Refining an antibody against an LSM domain protein

The starting design is an antibody Fv that sits across helices and strands of an LSM domain-containing protein from Acidobacteriota. Nothing here has been measured in a lab: every structure and every change in binding is a computed prediction.

Target: MSNEAKYLRLLADNKTTIVVHLNGGEEFRGYIEYYDKRFIRLTRRGQPNLFIFKHDIKYLYEESNLPERQTA

Starting design: VH: QVQLQESGAELMKPGASVKLSCKTSGYDFFLSYIEWLKQRPGHGLEWVGEIYPDDGVTKYNEKFKGRATFTADTSSNMAYMQLSSLTTEDSAIYYCARLALFGLPRMDYWGQGTSVTVSS VL: DIVMTQSPSSLSVSAGEKVTLSCKSSQSLVRGSHKIYLLAWYQQKPGQAPKLLIYGASYRDSGVPDRFTGSGSGTDFTLTISSVQAEDLAVYYCQNLVSNPYTFGAGTKLELK

Co-folded model of the target and the binder:
Amino acid sequence: MSNEAKYLRLLADNKTTIVVHLNGGEEFRGYIEYYDKRFIRLTRRGQPNLFIFKHDIKYLYEESNLPERQTA
Amino acid sequence: QVQLQESGAELMKPGASVKLSCKTSGYDFFLSYIEWLKQRPGHGLEWVGEIYPDDGVTKYNEKFKGRATFTADTSSNMAYMQLSSLTTEDSAIYYCARLALFGLPRMDYWGQGTSVTVSS
Amino acid sequence: DIVMTQSPSSLSVSAGEKVTLSCKSSQSLVRGSHKIYLLAWYQQKPGQAPKLLIYGASYRDSGVPDRFTGSGSGTDFTLTISSVQAEDLAVYYCQNLVSNPYTFGAGTKLELK
């Protein structure tokens, strides 16, 4: 099992809050409910849950590891 | 150890096609892109495009669309770029690099580059 | 396309000196509600592939010495080398990672006297 696959499993098991940025500029916040080869299922509080294709993801990060906020 | 190993130098004639390879090791193609870049002497770096190897979805710089074709074979950890209708302007060093999908975007590992020479 | 403009085109310094390299983008590189700047810096030594130094404008890649510092915001970014060493002889590139095409600056060549 690759380090990346282990990392995604930990995120899902721990329900770690992540921020997902798509190639089109969309931003979503939630945790991974489950995932497969092609997509992740993102659960969001008070908003519809999403299926996100992995190839649409530009990047994602744990919210708790967020770089210091910069004022625009 | 993440490594990207590119194919050897190519000597080509105008009008020909070339296929470059990029062998990856030390990581899973999962949640990462392979980027292709061009560097001509004295012209810096230019983005050719990218492929998501797991499903083969590609994006191309418009300058290369129609001439560049990216493919990948996850069973052999190989990514390929084919460039057709070569001209002397295509003489360059071509790199493959990994774009990290987890964390902030960055091209954190690069191949050593493949020299392509197109002689008139 | 986002144009990346680097200055100076080259500079020559003595070992131990502090240098500051400039990178300006034609559009803001800020993205997301957390205001992250999607800019990277690379070092390319003669005959080698580029090596990642800085990402997110200010975060050093693993193994990059502390003397390399990235900073800036909006459209104006800098790479500072606090005490230049002989092994820092290279061309330095900045890169837009906001949108395709992922454009690079023309580079700054650092030479030692």
């Amino acid at each position: 099992m690759s380090n990346e696959a282990k990392y995604l499993r930990l995120l899902a098991d721990n329900k770690t809050t992540i921020v997902v940025h798509l190639n089109g500029g969309e931003e979503f916040r939630g945790y991974i409910e489950y995932y497969d080869k092609r997509f992740i299922r993102l659960t969001r509080r008070g908003q519809p849950n999403l299926f996100i294709f992995k190839h649409d993801i530009k990047y994602l990060y744990e919210e708790s590891n967020l770089p210091e906020r910069q004022t625009a | 150890q993440v490594q990207l190993q590119e194919s050897g130098a190519e000597l080509m004639k105008p009008g020909a096609s070339v296929k470059l390879s990029c062998k990856t090791s030390g990581y899973d193609f999962f949640l990462s892109y392979i980027e292709w870049l061009k560097q001509r002497p004295g012209h810096g770096l230019e983005w050719v495009g990218e492929i998501y190897p797991d499903d083969g979805v590609t994006k191309y710089n418009e300058k290369f669309k129609g001439r560049a074709t990216f493919t990948a074979d996850t069973s052999s950890n190989m990514a390929y770029m084919q460039l057709s209708s070569l001209t002397t302007e295509d003489s360059a060093i071509y790199y493959c690099a990994r774009l990290a999908l987890f964390g902030l975007p960055r091209m954190d590992y690069w191949g050593q580059g493949t020299s392509v020479t197109v002689s008139s | 396309d986002i144009v990346m403009t680097q200055s100076p085109s080259s500079l020559s310094v003595s070992a131990g000196e502090k240098v500051t390299l400039s990178c300006k983008s034609s559009q803001s590189l800020v993205r997301g509600s957390h205001k992250i700047y999607l800019l990277a810096w690379y070092q390319q030594k003669p005959g080698q592939a580029p090596k990642l130094l800085i990402y997110g404008a200010s975060y050093r890649d693993s193994g990059v010495p502390d003397r390399f510092t990235g900073s800036g915001s909006g459209t104006d970014f800098t790479l500072t080398i606090s005490s230049v060493q002989a092994e820092d002889l290279a061309v330095y590139y900045c890169q837009n990672l906001v949108s395709n095409p992922y454009t690079f600056g023309a580079g700054t060549k650092l030479e030692l006297k």

Binder residues carry H: (heavy) or L: (light), and target residues have no prefix. Numbering runs sequentially along each chain.

In CDR-H3, H:Leu101 and H:Gly103 form backbone-to-backbone hydrogen bonds with Leu60, while H:Phe102 rests against Glu4 and Tyr7. CDR-H1 meets the target's N-terminal end and Lys54, and CDR-H2 gathers around His55. The light chain reaches Glu27, Lys58, Tyr59 and Tyr61. Each variant is built on, and compared with, the best design so far: the incumbent.

1. Q: Does methionine in place of H:Gly103, with glutamine in place of L:Ser33, help, hurt or do neither?

A: It is predicted to hurt. Methionine keeps the Leu60 bond and reaches Leu66, but H:Leu104 loses Tyr61. Glutamine gives up serine's side-chain hydrogen bond to Glu27. Either replacement could be responsible.

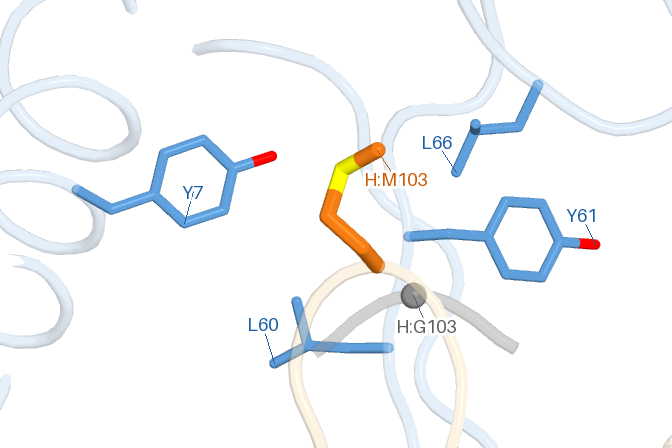
Methionine (orange) in place of H:Gly103 (gray), with target residues Leu60, Tyr61 and Leu66 in blue. Dashes in these pictures mark polar contacts in a single prediction; a bond that most other predictions lack is treated as absent in the text.

2. Q: Would glutamate in place of L:Arg31 outcompete the incumbent?

A: Yes, it is expected to, and this variant takes over. The CDR-L1 arginine only grazes Tyr59, whereas glutamate hydrogen-bonds to His21 and Tyr59 and forms a salt bridge with Lys58. A negative charge probably suits the neighboring lysine better.

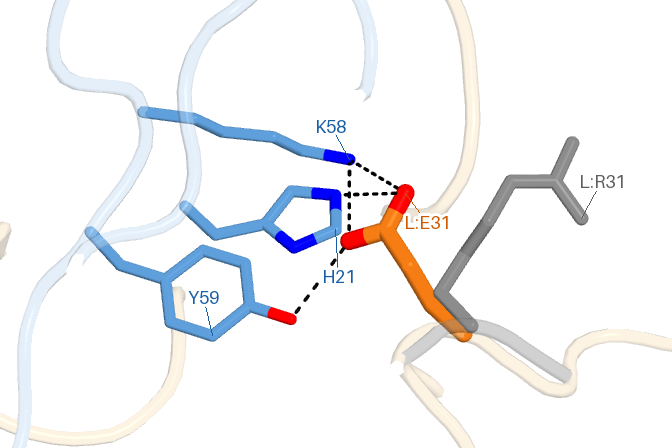
Glutamate in place of L:Arg31, with His21, Lys58 and Tyr59.

3. Q: How do tryptophan in place of H:Phe30, glutamate in place of H:Tyr52 and phenylalanine in place of L:Glu31 affect binding?

A: The predicted impact is strongly negative. Phenylalanine offers only packing where L:Glu31 makes polar bonds. Tryptophan leaves Leu8 for Lys37, and H:Glu52 loses Lys54, so the blame may be shared.

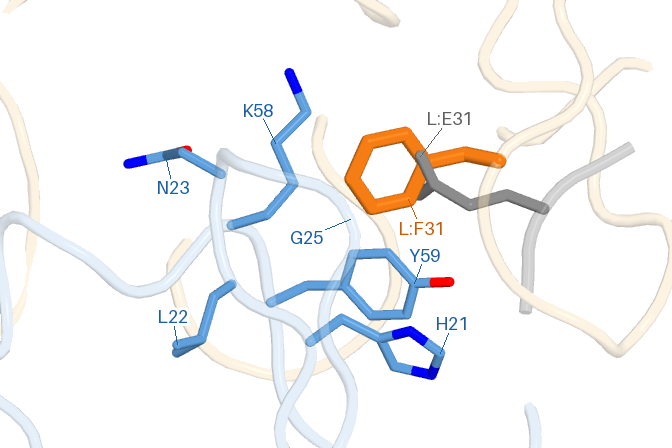
Phenylalanine in place of L:Glu31, with His21, Lys58 and Tyr59.

4. Q: Does tyrosine in place of L:Leu97 make a weaker or stronger partner?

A: Apparently neither, as modelled. This CDR-L3 position bonds to Lys58 through its backbone, which either residue can do. Leucine stays.

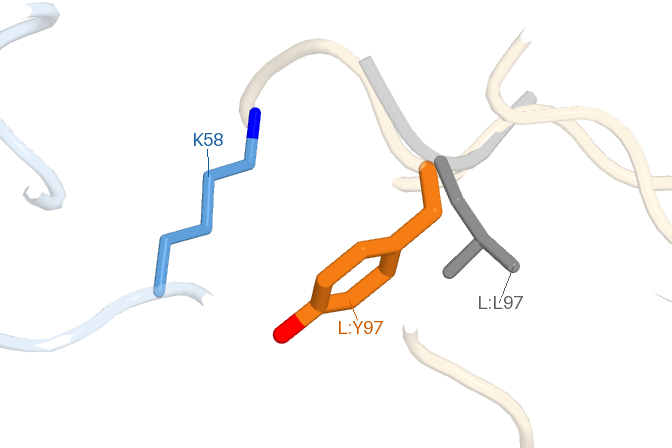
Tyrosine in place of L:Leu97, with Lys58.

5. Q: Rate tyrosine in place of H:Phe30, with histidine in place of both H:Lys59 and L:Gly32: helps, hurts or neutral?

A: Hurts, by prediction. Neither H:Tyr30 nor L:His32 settles against the target, and H:His59 only brushes Asn23, as lysine does. The L:Glu31 salt bridge and the L:Ser33 backbone bond to Glu27 disappear, perhaps because CDR-L1 needs glycine's flexibility.

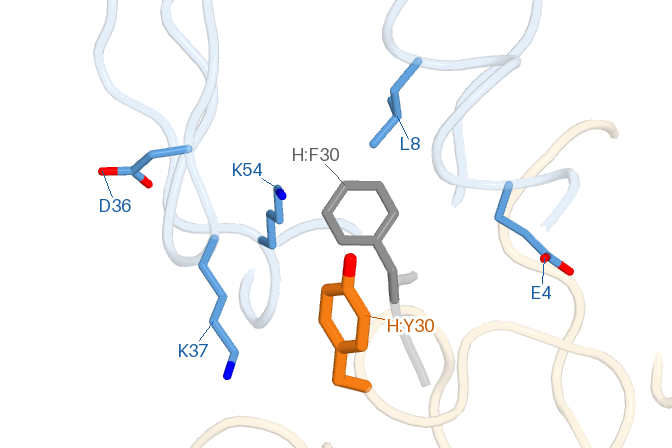
Tyrosine in place of H:Phe30, with Glu4, Leu8 and Lys54.

6. Q: Would aspartate in place of H:Phe30, with histidine in place of L:Val98, outcompete the incumbent?

A: Plausibly yes, the prediction says, and both carry forward. Aspartate gives up the packing against Leu8 and Lys54, histidine keeps the backbone bond to Lys58, and H:Leu101 gains contact with Ile57. These contacts do not readily explain the improvement.

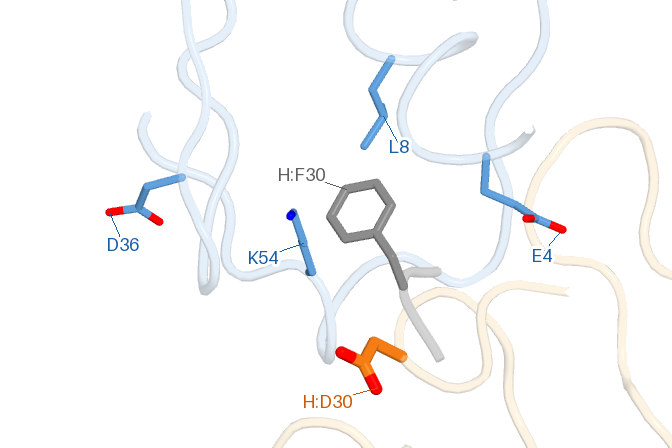
Aspartate in place of H:Phe30, with Glu4, Leu8 and Lys54.

7. Q: How does valine in place of H:Leu104 affect binding?

A: The computed effect is negligible, so leucine remains. The shorter side chain largely withdraws from Tyr59 and Tyr61, but new light-chain contacts, including L:Ile36 against Tyr59, may compensate.

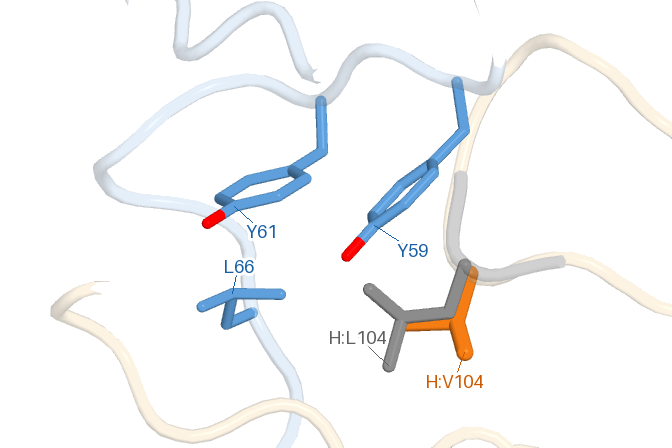
Valine in place of H:Leu104, with Tyr59, Tyr61 and Leu66.

8. Q: Is the variant with tryptophan in place of L:Ile36 a weaker or stronger partner?

A: Neither, by prediction, and it is set aside. Isoleucine touches Tyr61; the larger ring also hydrogen-bonds to it and reaches Leu66 and Pro67. However, H:Leu104 loses Tyr61 and L:His34 loses Glu63, possibly cancelling the gain.

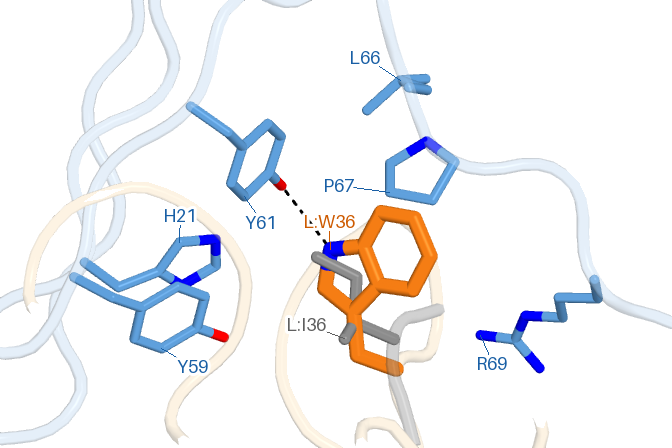
Tryptophan in place of L:Ile36, with Tyr61, Leu66 and Pro67.

9. Q: Do glutamate in place of H:Asp28 and valine in place of both H:Leu101 and L:Gly32 help, hurt or do neither?

A: They are predicted to hurt badly. Glutamate preserves the contacts with Ser2 and Glu4, and H:Val101 shifts from Ile57 to Lys58 and Tyr59. Around L:Val32, CDR-L1 loses hydrogen bonds to Glu27, Tyr59 and Glu63, again casting suspicion on removing the glycine.

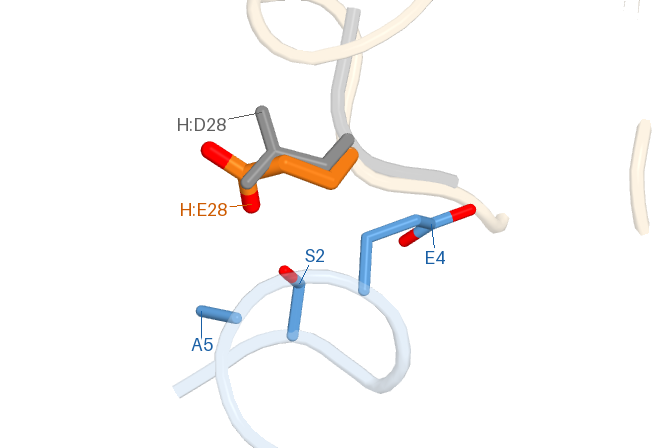
Glutamate in place of H:Asp28, with Ser2, Glu4 and Ala5.

10. Q: Would phenylalanine in place of both H:Tyr52 and L:Glu31 outcompete the incumbent?

A: No, it is expected to lose by a wide margin. H:Phe52 still lies against Lys54 and His55. The likelier cause is L:Phe31, which touches Lys58 and Tyr59 but cannot supply their salt bridge and hydrogen bond.

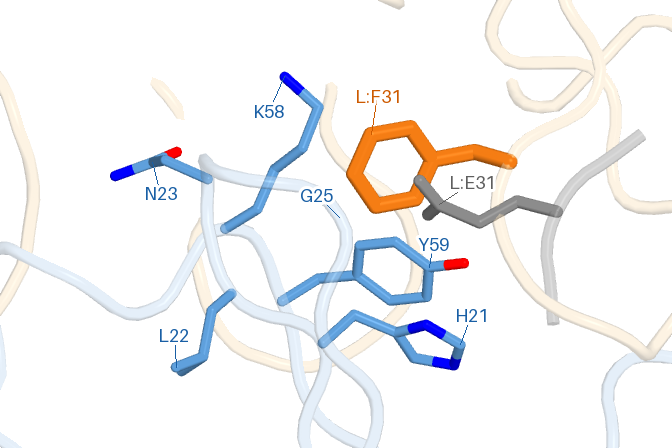
Phenylalanine in place of L:Glu31, with His21, Gly25, Lys58 and Tyr59.

11. Q: What is the impact of asparagine in place of both H:Tyr33 and L:Leu38, with isoleucine in place of L:His34?

A: Strongly negative, as modelled. H:Asn33 loses tyrosine's hydrogen bonds to Asn23 and the backbones of His55 and Ile57, probably for lack of reach. Isoleucine cannot keep the bond to Glu63. A new bond from L:Asn38 to Tyr59 seems insufficient compensation.

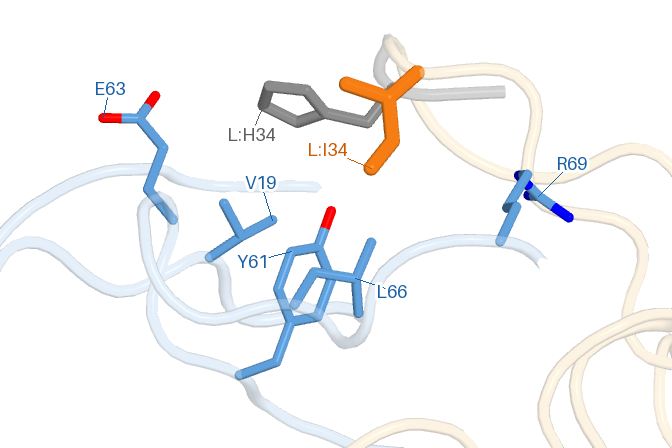
Isoleucine in place of L:His34, with Tyr61, Glu63 and Leu66.

12. Q: Do glutamate in place of H:Asp54, tyrosine in place of H:Asp55 and alanine in place of L:Gly32 make a weaker or stronger partner?

A: Much weaker, by prediction. Glutamate, like aspartate, merely skims Lys37, while tyrosine trades a hydrogen bond to His55 for one to the Arg38 backbone. CDR-L1 rearranges its bonds, once more losing the L:Ser33 backbone link to Glu27.

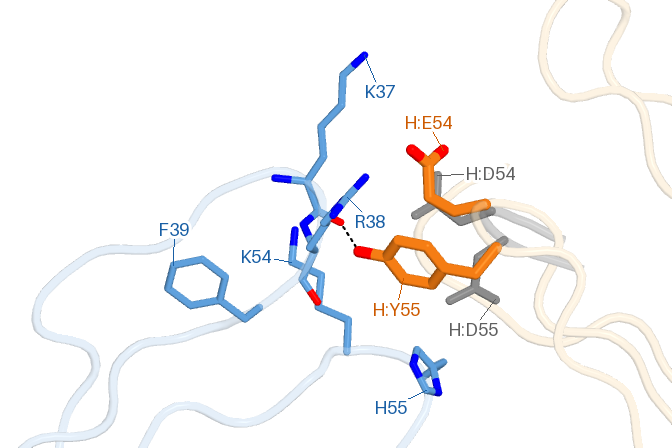
Tyrosine in place of H:Asp55 and glutamate in place of H:Asp54, with Lys37, Arg38 and His55.

13. Q: Rate phenylalanine in place of both H:Tyr52 and L:Tyr59, with aspartate in place of L:His34: helps, hurts or neutral?

A: Neutral, as computed, so the incumbent stands. Both rings keep their packing without hydroxyls. Aspartate loses Glu63 but bonds to Tyr61 and forms a salt bridge with Arg29, gains that repulsion from nearby Glu27 may offset.

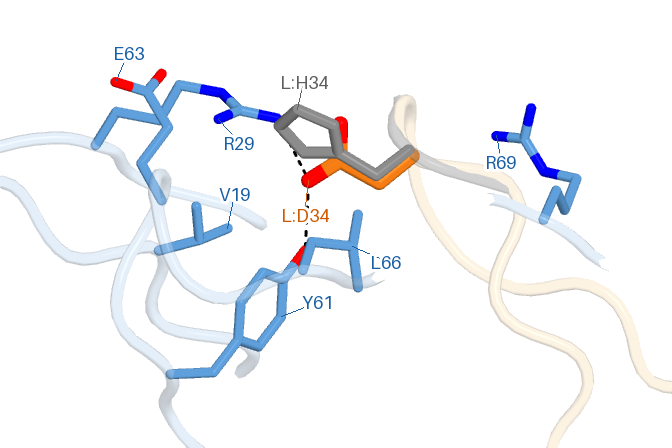
Aspartate in place of L:His34, with Arg29, Tyr61 and Glu63.

14. Q: Would arginine in place of H:Gly103 outcompete the incumbent?

A: No, it is predicted to lose. Arginine keeps the Leu60 bond and adds packing and a hydrogen bond with Tyr7, so the contacts leave the decline unexplained.

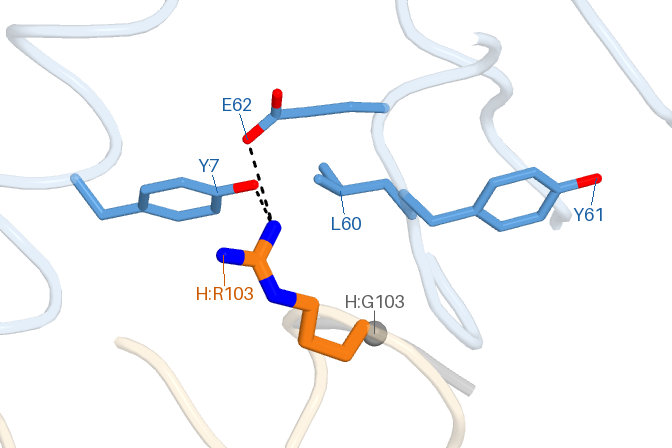
Arginine in place of H:Gly103, with Tyr7 and Leu60.

15. Q: How would you describe the impact of tyrosine in place of H:Gly103?

A: Negative, according to the prediction. The Leu60 bond survives and the ring reaches Tyr61, Asn65 and Pro67, while H:Leu104 loses Tyr61. With methionine and arginine variants also faring worse, this loop may favor glycine's backbone freedom.

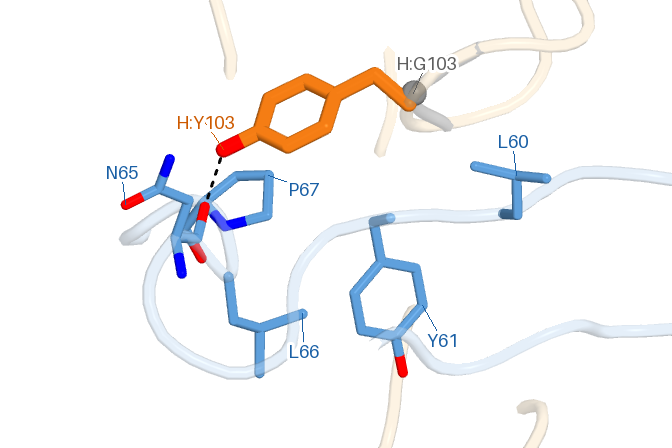
Tyrosine in place of H:Gly103, with Tyr61, Asn65 and Pro67.

16. Q: Do arginine in place of H:Tyr27, tryptophan in place of H:Phe102 and glycine in place of L:Glu31 make a weaker or stronger partner?

A: Weaker, as modelled. Arginine gains a bond to Ser2, but tryptophan keeps only Tyr7, losing Glu4, Leu8 and Leu60. Glycine forfeits the Lys58 salt bridge. Either loss could matter.

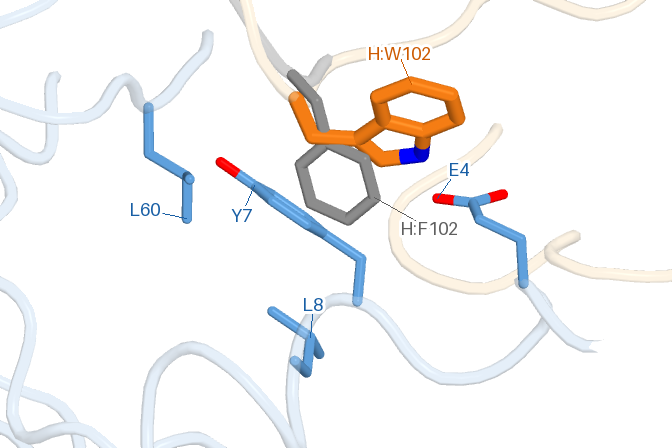
Tryptophan in place of H:Phe102, with Glu4, Tyr7, Leu8 and Leu60.

17. Q: Does isoleucine in place of both H:Leu101 and H:Leu104, with lysine in place of L:His34, help, hurt or do neither?

A: It is predicted to help, and all three replacements are kept. Where histidine hydrogen-bonds to Glu63, lysine forms salt bridges with Glu63 and Glu68. H:Ile101 moves from Ile57 to Lys58 and Tyr59, while H:Ile104 retains little contact. The charge pairing is a plausible explanation, though no variant isolates it.

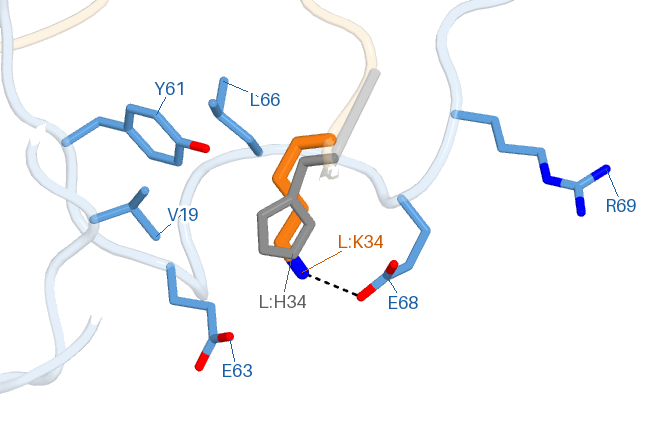
Lysine in place of L:His34, with Tyr61, Glu63 and Glu68.

That variant is the best overall, predicted to bind far better than the start. It carries H:Asp30, H:Ile101, H:Ile104, L:Glu31, L:Lys34 and L:His98.

Final design: VH: QVQLQESGAELMKPGASVKLSCKTSGYDFDLSYIEWLKQRPGHGLEWVGEIYPDDGVTKYNEKFKGRATFTADTSSNMAYMQLSSLTTEDSAIYYCARLAIFGIPRMDYWGQGTSVTVSS VL: DIVMTQSPSSLSVSAGEKVTLSCKSSQSLVEGSKKIYLLAWYQQKPGQAPKLLIYGASYRDSGVPDRFTGSGSGTDFTLTISSVQAEDLAVYYCQNLHSNPYTFGAGTKLELK

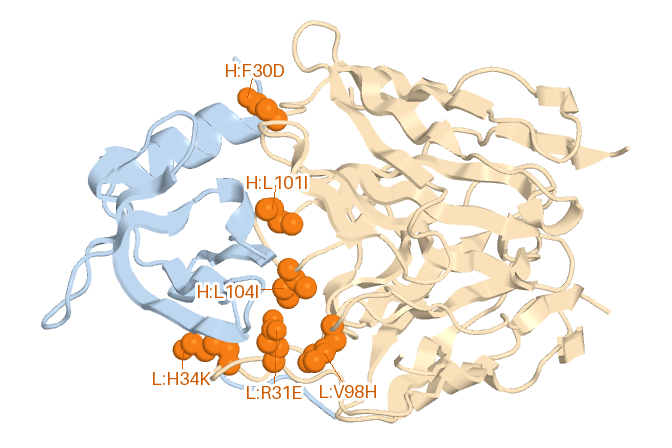
The final complex, with the target pale blue, the binder pale orange and the changed side chains as orange spheres.

What does this target want? The predictions favor a CDR-H3 that pairs its backbone with Leu60, with glycine at H:103, phenylalanine at H:102 against the first helix, and leucine or isoleucine at H:101. In CDR-L1 they favor complementary charges: glutamate at L:31 for Lys58, the only improvement isolated, and probably lysine at L:34 for Glu63 and Glu68. Less directly, they support keeping H:Tyr33 and H:Asp55 for hydrogen bonds around His55.

They allow some latitude at H:104, L:36 and L:97, and need no aromatic ring at H:30. They disfavor bulk at H:103, even when it adds contacts, and every variant that removes L:Glu31 or L:Gly32 fares worse, though always alongside other replacements.